The target was peptidyl-tRNA hydrolase, an enzyme that releases transfer RNA from stalled peptidyl-tRNA, here from the mite Oppiella nova; the chain used may be a single domain of the protein. The structures and the binding effects described below were all computed, and none was measured.

Target sequence: MTKNLVQYIVVRGDLKWPTGALIGNACHASVAAIVKHMSTDPETQEYVSQLDSMTKVVLKADSADILQDVCHRLDQNSVKYYLWREQPEDIITCVATTPKPRDLLKPLLSHLKLFK

The site on the target combined a helical patch (A64, D65, L67, Q68, C71), strand residues (R12, Y81, L83, R85, D90, I91, I92) and loop residues (D14, L15, K16, Q87, P88, E89). It therefore offered greasy side chains beside both acidic and basic ones. The binder was an antibody Fv, a heavy and a light variable domain, numbered sequentially along each chain.

Starting binder, heavy then light chain: VH: QVQLPESGPRLVKPSETLSLTCSVSGESISNIRISWTWIRQHPGKGLEWIGNIYYDGSAKYSPSLKTRLTISIDTSKNQFYLRLNSATAADTAVYYCARHGQDVSSDGDELIYKGVWGQGTTVTVSS VL: DIVMTQSPLSLPVTPGEPASISCRSSQSLLHRSGYNFLDWYLQKPGQSPQLLIYLASNRASGVPDRFSGSGSGTYFTLKISRVEAEDVGVYYCMQRLQDPRTFGQGTKVEIK

This is the structural model for those sequences.
């Protein structure tokens, strides 16, 4: 039985940055969330063991305050994550969860729209 | 009106640990945007960045102090701390805590930076 | 470390006259984002430093428009179009392009 493991990435949508910079920042957060928790989190280990099926959902946050609310919701539900802070600008840009069952993450984050 | 009073012993003996507290009021220290910062000013010399800490306990340290330096944060008390081991006379300075924050303008076009400093506290390292 | 060098180190001024302070960095402070990560601070006598200019040219909230910053790369200038008595103190430039953040040695502005 698969757990439908998914990594959610919430990316700032209010930054007037090049698309490549936003994508790069999302990649930073995704990798950091995995690497920080790889040695201790079985769901993260399972997720990366299946390289052909590493599902991600990318959502939009239209302010830093929305990212702060996301971090608060994840903390309250004991979901680990990585908040990416881009240097030298020192701007919080995105949050990546550790991989979790979709049924756990979707209710926490369903108020946010997909990043189109 | 964010305020950042520094507190701690004003006199520290050589080889002992210099310990300071920054008590943040007017804002939650859990603000994820903010770099909670320590800076010092030596007598007759300029300003020196010591390091900073973010809400989650991640910290950055000046390389010249890193081996002796710990910065920590307690979000439940709305405080962050400086600890500098093995104090010497060279550590005599005015110590400031500061709130440094940056974000984009409301239209997303430009960076807005804001910094607030405490009043400073003088620490003397002397036998 | 990026070394920040200010000139002059002492600047006697007459109220009503313009003043100019320069800051040079040992490396370019211009990031690929287009920003120069250079700030200016004023420390008035008996006070903690206060931010005047951030990212080379932006006035901080509440700073009078007689203060302006310019420059890019390795050379930056702070100008005061008409010096007032309250403008006395020590002016510092600071870079935050890379750690450790570093300050210039300061320019003491005082009334002649």
């Amino acid at each position: 039985m698969t757990k439908n493991l998914v990594q959610y990435i919430v990316v700032r949508g209010d930054l007037k940055w090049p698309t490549g910079a936003l994508i790069g920042n999302a990649c930073h957060a995704s990798v950091a969330a995995i690497v920080k928790h790889m040695s201790t989190d079985p769901e993260t280990q399972e997720y990366v063991s299946q390289l052909d099926s590493m599902t991600k959902v990318v959502l939009k946050a239209d302010s830093a305050d929305i990212l702060q609310d996301v971090c608060h919701r994840l903390d309250q539900n004991s979901v680990k994550y990585y908040l990416w802070r881009e240097q030298p600008e020192d701007i919080i840009t995105c949050v990546a969860t550790t991989p979790k069952p979709r049924d756990l993450l979707k209710p926490l984050l369903s108020h946010l729209k997909l990043f189109k | 009106q964010v305020q950042l009073p520094e507190s701690g012993p004003r006199l520290v003996k050589p080889s002992e640990t210099l310990s300071l507290t920054c008590s943040v009021s007017g804002e939650s220290i859990s603000n994820i945007r903010i770099s909670w910062t320590w800076i010092r000013q030596h007598p007759g010399k300029g300003l020196e960045w010591i390091g900073n800490i973010y809400y989650d306990g991640s910290a950055k340290y000046s390389p010249s102090l890193k081996t002796r330096l710990t910065i920590s944060i307690d979000t439940s008390k709305n405080q962050f701390y400086l600890r500098l081991n093995s104090a010497t006379a060279a550590d005599t300075a005015v110590y400031y805590c500061a709130r440094h924050g940056q974000d984009v303008s409301s239209d997303g076009d430009e960076l807005i930076y804001k910094g607030v400093w405490g009043q400073g506290t003088t620490v003397t390292v002397s036998s | 470390d990026i070394v920040m060098t200010q000139s002059p180190l002492s600047l006697p001024v007459t109220p009503g006259e313009p003043a100019s302070i320069s800051c040079r960095s040992s490396q370019s402070l211009l990031h690929r984002s287009g920003y120069n990560f250079l700030d200016w601070y004023l420390q008035k006598p008996g006070q903690s430093p206060q931010l005047l200019i951030y990212l080379a040219s932006n006035r901080a909230s509440g700073v009078p428009d007689r203060f302006s910053g310019s420059g890019s790369g390795t050379y930056f200038t702070l100008k005061i179009s008409r010096v007032e008595a309250e403008d006395v103190g020590v002016y510092y430039c600071m870079q935050r392009l890379q750690d450790p953040r570093t300050f210039g040695q300061g320019t003491k502005v005082e009334i002649k």

In the starting model, heavy CDR-H1 and CDR-H2 covered the helix and the neighboring strands, CDR-H3 ran along R12, L15, K16, E89 and I91, and the light chain met P88 and E89. Each variant below was built on the incumbent, the best design up to that point.

The first variant carried the heavy-chain swap I32D in CDR-H1. I32 had packed on target L67, Q68, L83 and I92, and its backbone had hydrogen-bonded to R85. Predicted binding of the target by this binder after I32D deteriorated severely, and the incumbent stayed. The model gave no pose reliable enough to read contacts from. A likely reason is that a charged aspartate was poorly suited to a pocket lined by leucine and isoleucine.

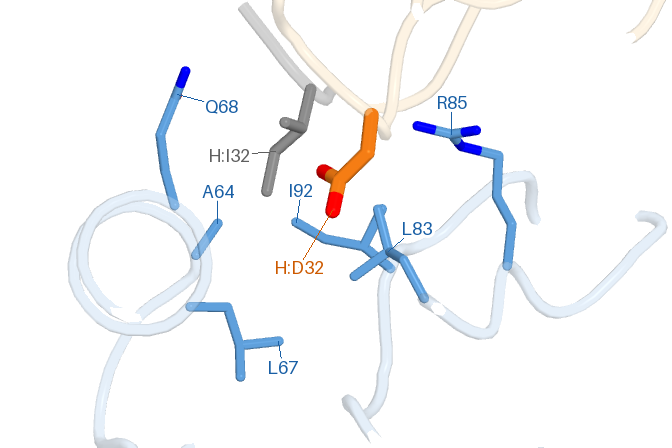
Heavy I32D laid onto the earlier pose, with the old side chain in gray, the new one in orange and target residues including L67, L83 and I92 in blue. Throughout, dashed lines are the polar contacts of just the one model drawn; the text follows the consensus of the predictions, so the two can differ.

The next variant carried heavy D109W in CDR-H3. D109 had packed on target K16 and formed a salt bridge with it. Mutant D109W was classified by the prediction as strongly affinity-reducing, so the incumbent was kept. Again the modelled complex was too uncertain for its contacts to be trusted. Tryptophan is far bulkier than aspartate, and that bulk may not have been accommodated beside K16.

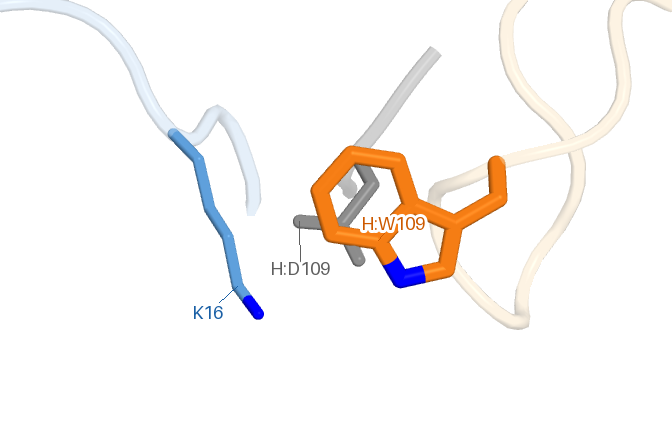
Heavy D109W laid onto the earlier pose, beside target K16.

Three swaps then came together: heavy Y55L in CDR-H2, heavy L111F in CDR-H3 and light L97A in CDR-L3. Y55 had hydrogen-bonded to target Y81 and packed on L83, L111 had packed on E89 and I91, and light L97 had packed on P88. Binding to the target under this combination was predicted to be badly impaired, and the incumbent was unchanged. No dependable placement emerged for any of the three new residues. The swaps altered separate parts of the interface, so this variant alone could not show which was responsible.

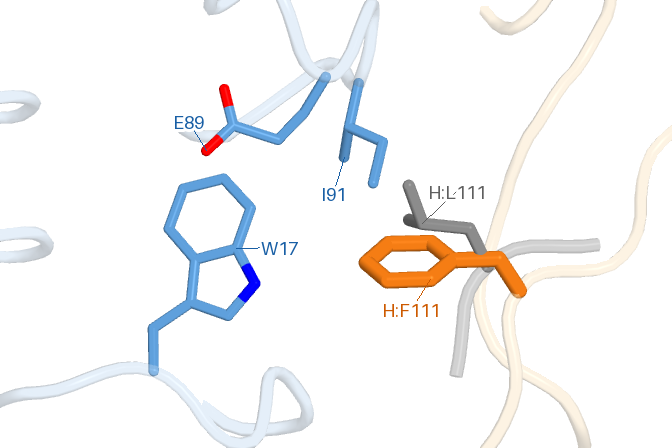
Heavy L111F, one of the three combined swaps, near target W17, E89 and I91.

Heavy Q102A, in CDR-H3, replaced a glutamine whose side chain had hydrogen-bonded to the backbone of target E89. Introducing Q102A was predicted to raise binding to the target by a large margin, and the variant became the incumbent. A102 now packed on D90, while the backbone of heavy I32 gained a hydrogen bond to Q68. The glutamine's hydrogen bond was evidently dispensable in the model; the smaller, nonpolar alanine may have let the loop settle more favorably.

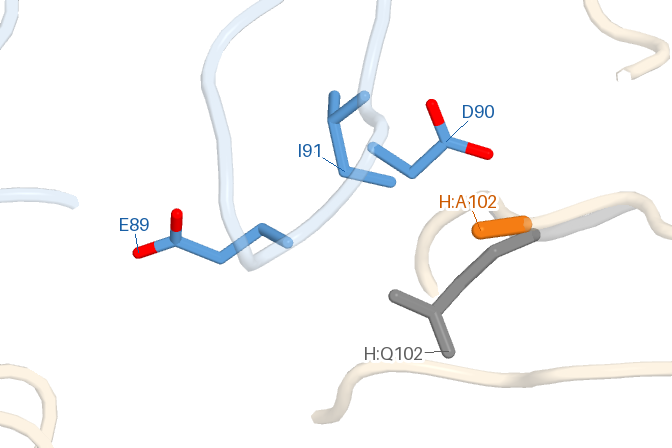
Heavy Q102A, with target E89, D90 and I91.

The light-chain swap F37S followed, in CDR-L1, where F37 had packed on target P88 and E89. Within the binder, the F37S change was predicted to decrease affinity for the target, a plain loss rather than a drastic one, and the swap was not carried forward. S37 only grazed P88. Light Y35 newly packed on E89, the side chain of light R96 hydrogen-bonded to the backbone of P88, and the backbone of heavy R33 bonded to R85, but heavy Y54 lost its hydrogen bonds to Q87 and D90, and I32 lost its backbone bond to Q68. Small, polar serine probably could not replace the broad aromatic surface that had covered the proline.

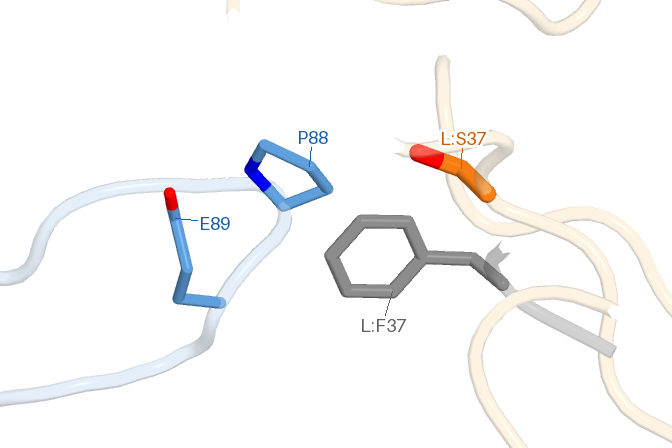
Light F37S, with target P88 and E89.

Heavy R33K changed a CDR-H1 residue that had packed on target A64 and formed a salt bridge with D65. Predicted binding of the target by this binder after R33K remained comparable, and the incumbent was retained. K33 still packed on A64, but the salt bridge to D65 was no longer seen. Lysine keeps arginine's positive charge, which may explain why the swap was tolerated near an acidic residue.

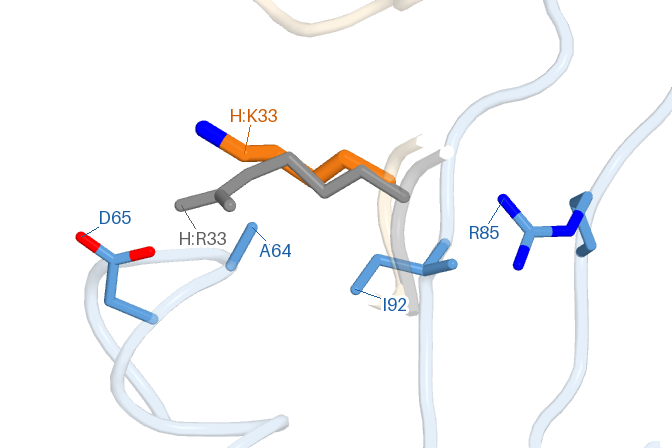
Heavy R33K, with target A64, D65, R85 and I92.

Heavy V104M altered the CDR-H3 valine that had packed on target L15. Mutant V104M was classified by the prediction as affinity-reducing, a clear but not extreme loss, and the incumbent stood. M104 packed on both L15 and I91, yet nearby contacts fell away: heavy I32 lost its packing on L67 and its backbone hydrogen bond to Q68, and heavy L111 lost its packing on I91. The longer side chain probably gained its own contact at its neighbors' expense.

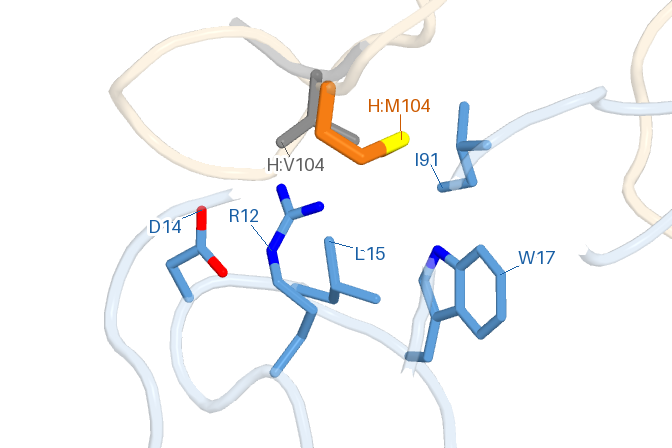
Heavy V104M, with target residues including R12, L15 and I91.

Heavy Y55L was next tried by itself, on the incumbent containing A102. In that model, Y55 in CDR-H2 had packed on target L83. Binding to the target under Y55L was predicted to be severely impaired, and the tyrosine was kept. L55 held no steady contact with the target. Light R32 gained a salt bridge with E86 and the backbone of heavy R33 bonded to R85, while I32 lost its backbone bond to Q68. Leucine is greasy but lacks tyrosine's aromatic ring and hydroxyl, and probably could not fill its place. This swap alone could thus account for much of the loss in the earlier three-swap variant, though L111F and light L97A were not cleared by it.

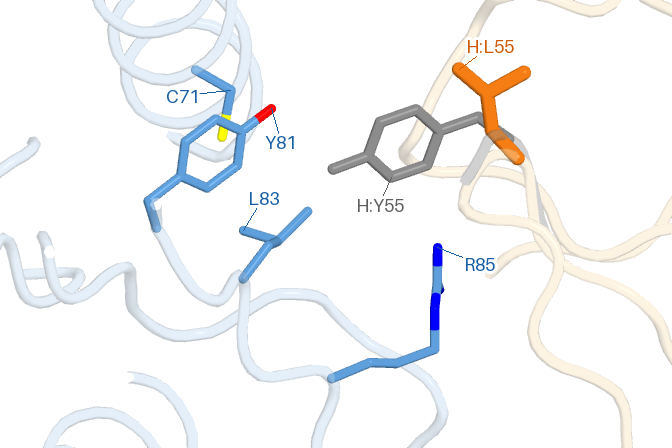
Heavy Y55L, with target C71, Y81, L83 and R85.

Heavy D103L removed a CDR-H3 aspartate that had formed a salt bridge with target R12. Introducing D103L was predicted to lower binding to the target greatly, and the aspartate remained in the incumbent. The modelled complex lacked a well-defined arrangement, so no new contacts could be assigned. Uncharged leucine cannot pair with an arginine, and loss of that charge attraction is the likeliest reason.

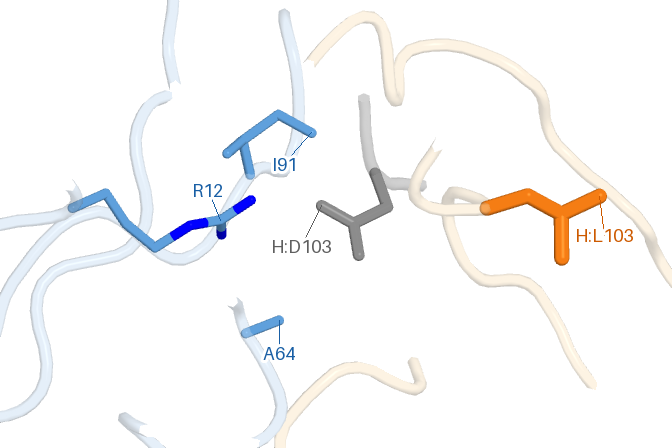
Heavy D103L laid onto the earlier pose, with target R12, A64 and I91.

Heavy G108T affected a CDR-H3 glycine that had made a backbone-to-backbone hydrogen bond with target K16. Within the binder, the G108T change was predicted to decrease affinity for the target, by a plain margin, and it was set aside. T108 had no lasting contact with the target, so the bond to K16 was gone. Glycine has no side chain, and the added bulk of threonine may have kept the loop from sitting as it had.

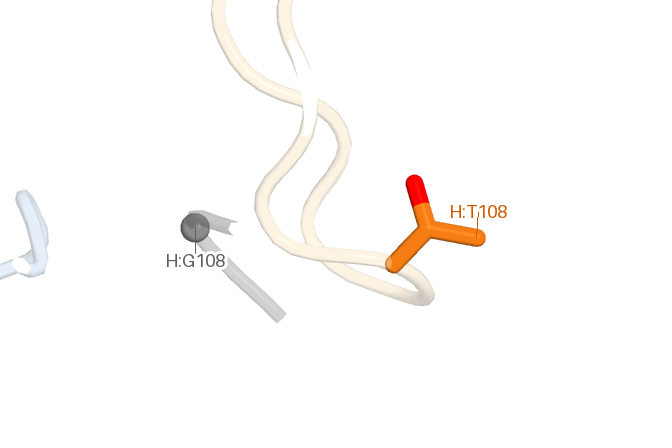
Heavy G108T, with the old binder laid onto the new pose and no target residue close enough to be drawn.

Heavy D109S returned to the CDR-H3 position that packed on target K16 and paired with its charge. Predicted binding of the target by this binder after D109S improved plainly, and the variant became the new incumbent. S109 still packed on K16, without the salt bridge. Since D109W had also removed the charge but fared far worse, side-chain size seems to have mattered more here than charge; a small residue was apparently well accommodated. Why serine outperformed aspartate is not explained by the contacts.

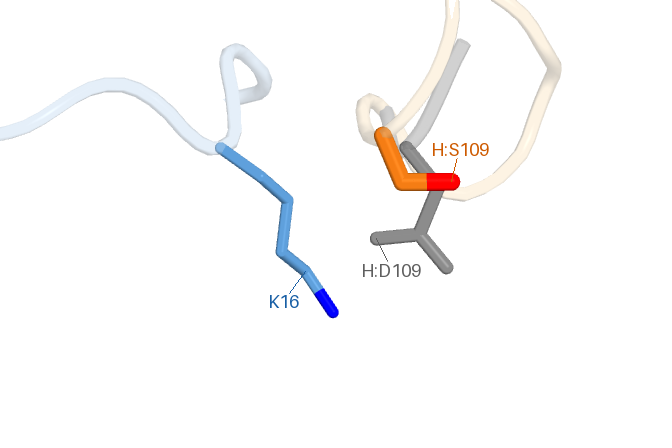
Heavy D109S, beside target K16.

Heavy H100F changed a CDR-H3 residue that had made no steady contact with the target. Mutant H100F was classified by the prediction as affinity-neutral, and the incumbent was left as it was. F100 likewise found no lasting contact. A residue that does not meet the target would be expected to have little direct influence, even when an aromatic, more hydrophobic side chain replaces histidine.

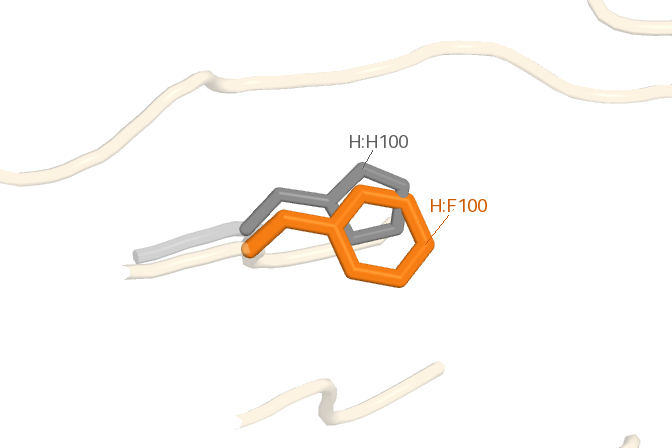
Heavy H100F, with no target residue close enough to be drawn.

Heavy G108F put a large aromatic group at the glycine whose backbone had bonded to the backbone of target K16. Binding to the target under G108F was predicted to be impaired, this time by a large margin, and glycine was retained. F108 made no steady contact, and the hydrogen bond to K16 disappeared. Threonine had cost the same bond with a smaller predicted penalty, so both results fit a position that has little room for a side chain.

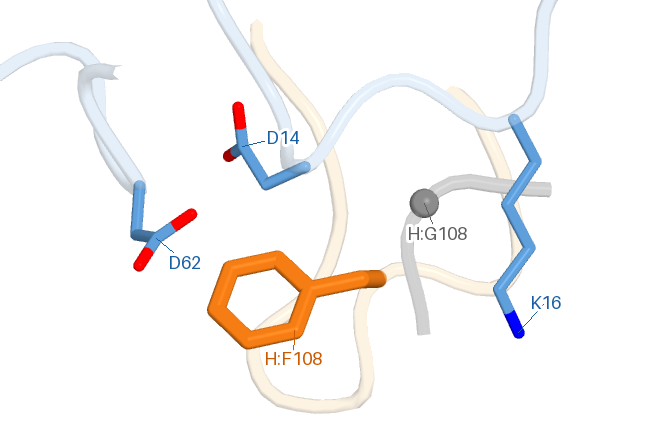
Heavy G108F, with target D14, K16 and D62.

Heavy V104L enlarged the CDR-H3 valine that had packed on target L15. Introducing V104L was predicted to lower binding to the target severely, and the incumbent was not replaced. L104 packed on D14 as well as L15, but the backbone bond between heavy G108 and K16 was lost. As with methionine, the larger hydrophobic side chain reached more of the target without any predicted benefit, probably because its size disturbed the surrounding loop.

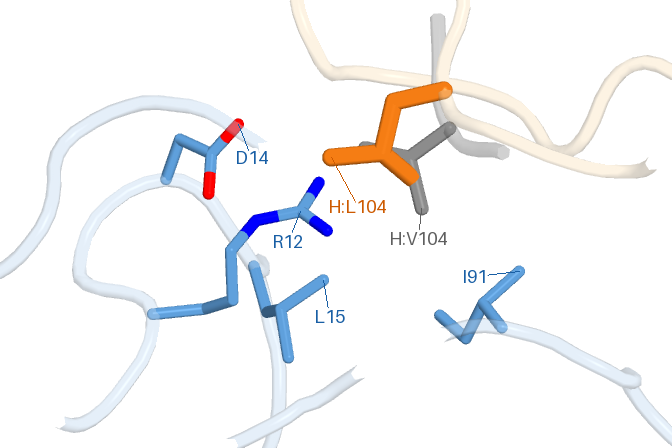
Heavy V104L, with target R12, D14, L15 and I91.

Three heavy-chain swaps were then combined: Y54H in CDR-H2, with V104A and G115D in CDR-H3. Y54 had packed on target R85 and hydrogen-bonded to Q87, V104 had packed on L15, and G115 had made no steady contact. Within the binder, the combined change was predicted to increase affinity for the target plainly, and all three swaps were carried forward. H54 packed on R85 and hydrogen-bonded to it, A104 lightly brushed R12, L15 and I91, and D115 stayed clear of the target. Elsewhere, the side chain of heavy Y113 gained a hydrogen bond to the backbone of E89. Alanine's small size fits the pattern at position 104, but the gain cannot be assigned to any one swap.

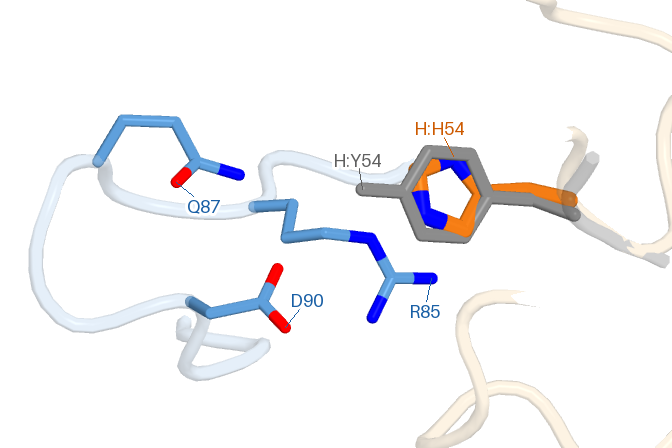
Heavy Y54H, one of the three combined swaps, with target R85, Q87 and D90.

Light L97R replaced a CDR-L3 leucine that had packed on target P88. Predicted binding of the target by this binder after L97R remained comparable, so the leucine stayed in the incumbent. R97 made only slight contact with P88. The leucine's packing was apparently a minor contribution, perhaps because other light-chain residues still covered the proline.

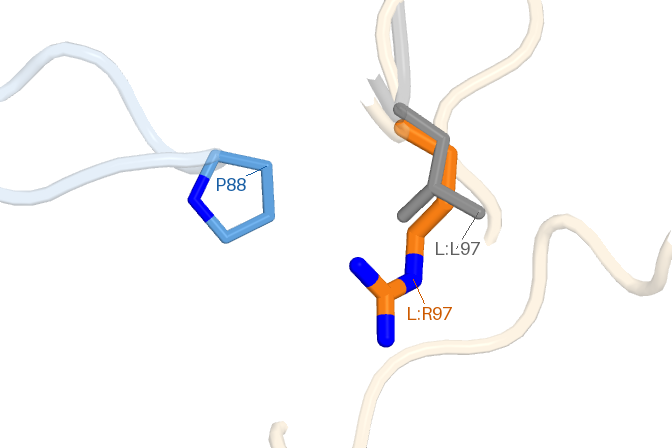
Light L97R, beside target P88.

Light R96W affected the adjacent CDR-L3 residue, an arginine that had touched target P88 and E89 only lightly. Mutant R96W was classified by the prediction as affinity-reducing, a plain loss, and the incumbent was kept. W96 skimmed the same two residues and D90 as well. The contacts do not account for the loss; removal of a positive charge near acidic E89 is one possibility.

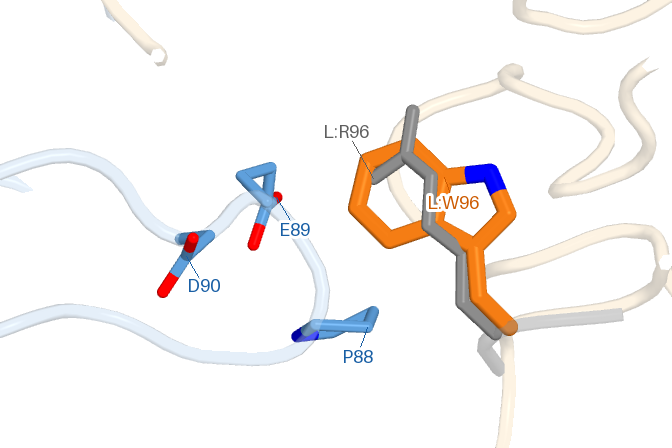
Light R96W, with target P88, E89 and D90.

The overall best was therefore the incumbent with Y54H, Q102A, V104A, D109S and G115D, all in the heavy chain. It was predicted to bind far better than the starting design, with a confidently modelled interface, though whether it truly binds is unknown.

Final binder, heavy then light chain: VH: QVQLPESGPRLVKPSETLSLTCSVSGESISNIRISWTWIRQHPGKGLEWIGNIHYDGSAKYSPSLKTRLTISIDTSKNQFYLRLNSATAADTAVYYCARHGADASSDGSELIYKDVWGQGTTVTVSS VL: DIVMTQSPLSLPVTPGEPASISCRSSQSLLHRSGYNFLDWYLQKPGQSPQLLIYLASNRASGVPDRFSGSGSGTYFTLKISRVEAEDVGVYYCMQRLQDPRTFGQGTKVEIK

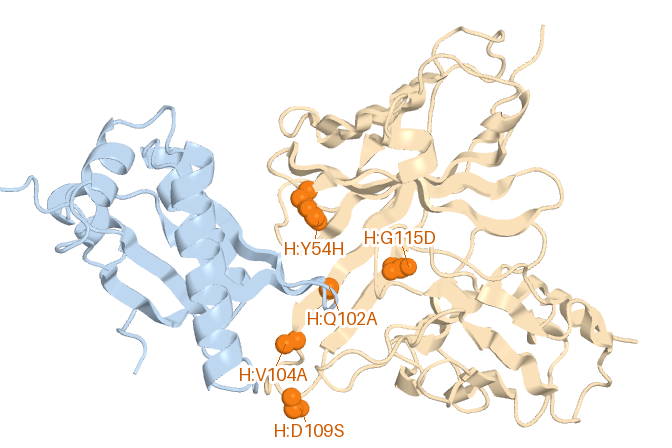
The whole final complex, with the target in pale blue, the binder in pale orange and the side chains that differ from the start as orange spheres.

For this target, the predictions favor a heavy chain that carries most of the interface. Position 32 should be hydrophobic, as isoleucine was, to pack among L67, L83 and I92; aspartate should be avoided. Position 55 calls for tyrosine against L83 and Y81, since leucine did badly. Position 103 needs a negative charge facing R12, and position 33 tolerates either arginine or lysine near D65.

Along CDR-H3, small residues were favored. Glycine at 108 keeps its backbone bond to K16, and both side chains tried there were harmful. Serine at 109 was preferred to aspartate, while tryptophan was very poor. Alanine at 102 was strongly favored over glutamine. At 104, leucine and methionine should be avoided; alanine looks suitable, but it was tested only alongside Y54H and G115D, so the value of each of those three remains open. L111 packs on E89 and I91 and is reasonably kept, although phenylalanine there was never tested alone.

On the light chain, an aromatic residue at 37 is favored for covering P88 and E89. Arginine at 96 is better left in place, for reasons the contacts leave unclear, whereas position 97 accepts leucine or arginine. Overall, the predictions favor a greasy and aromatic core, an acidic partner for R12 and a slim CDR-H3 beside K16, and they warn against extra bulk in that loop even when it brings new contacts.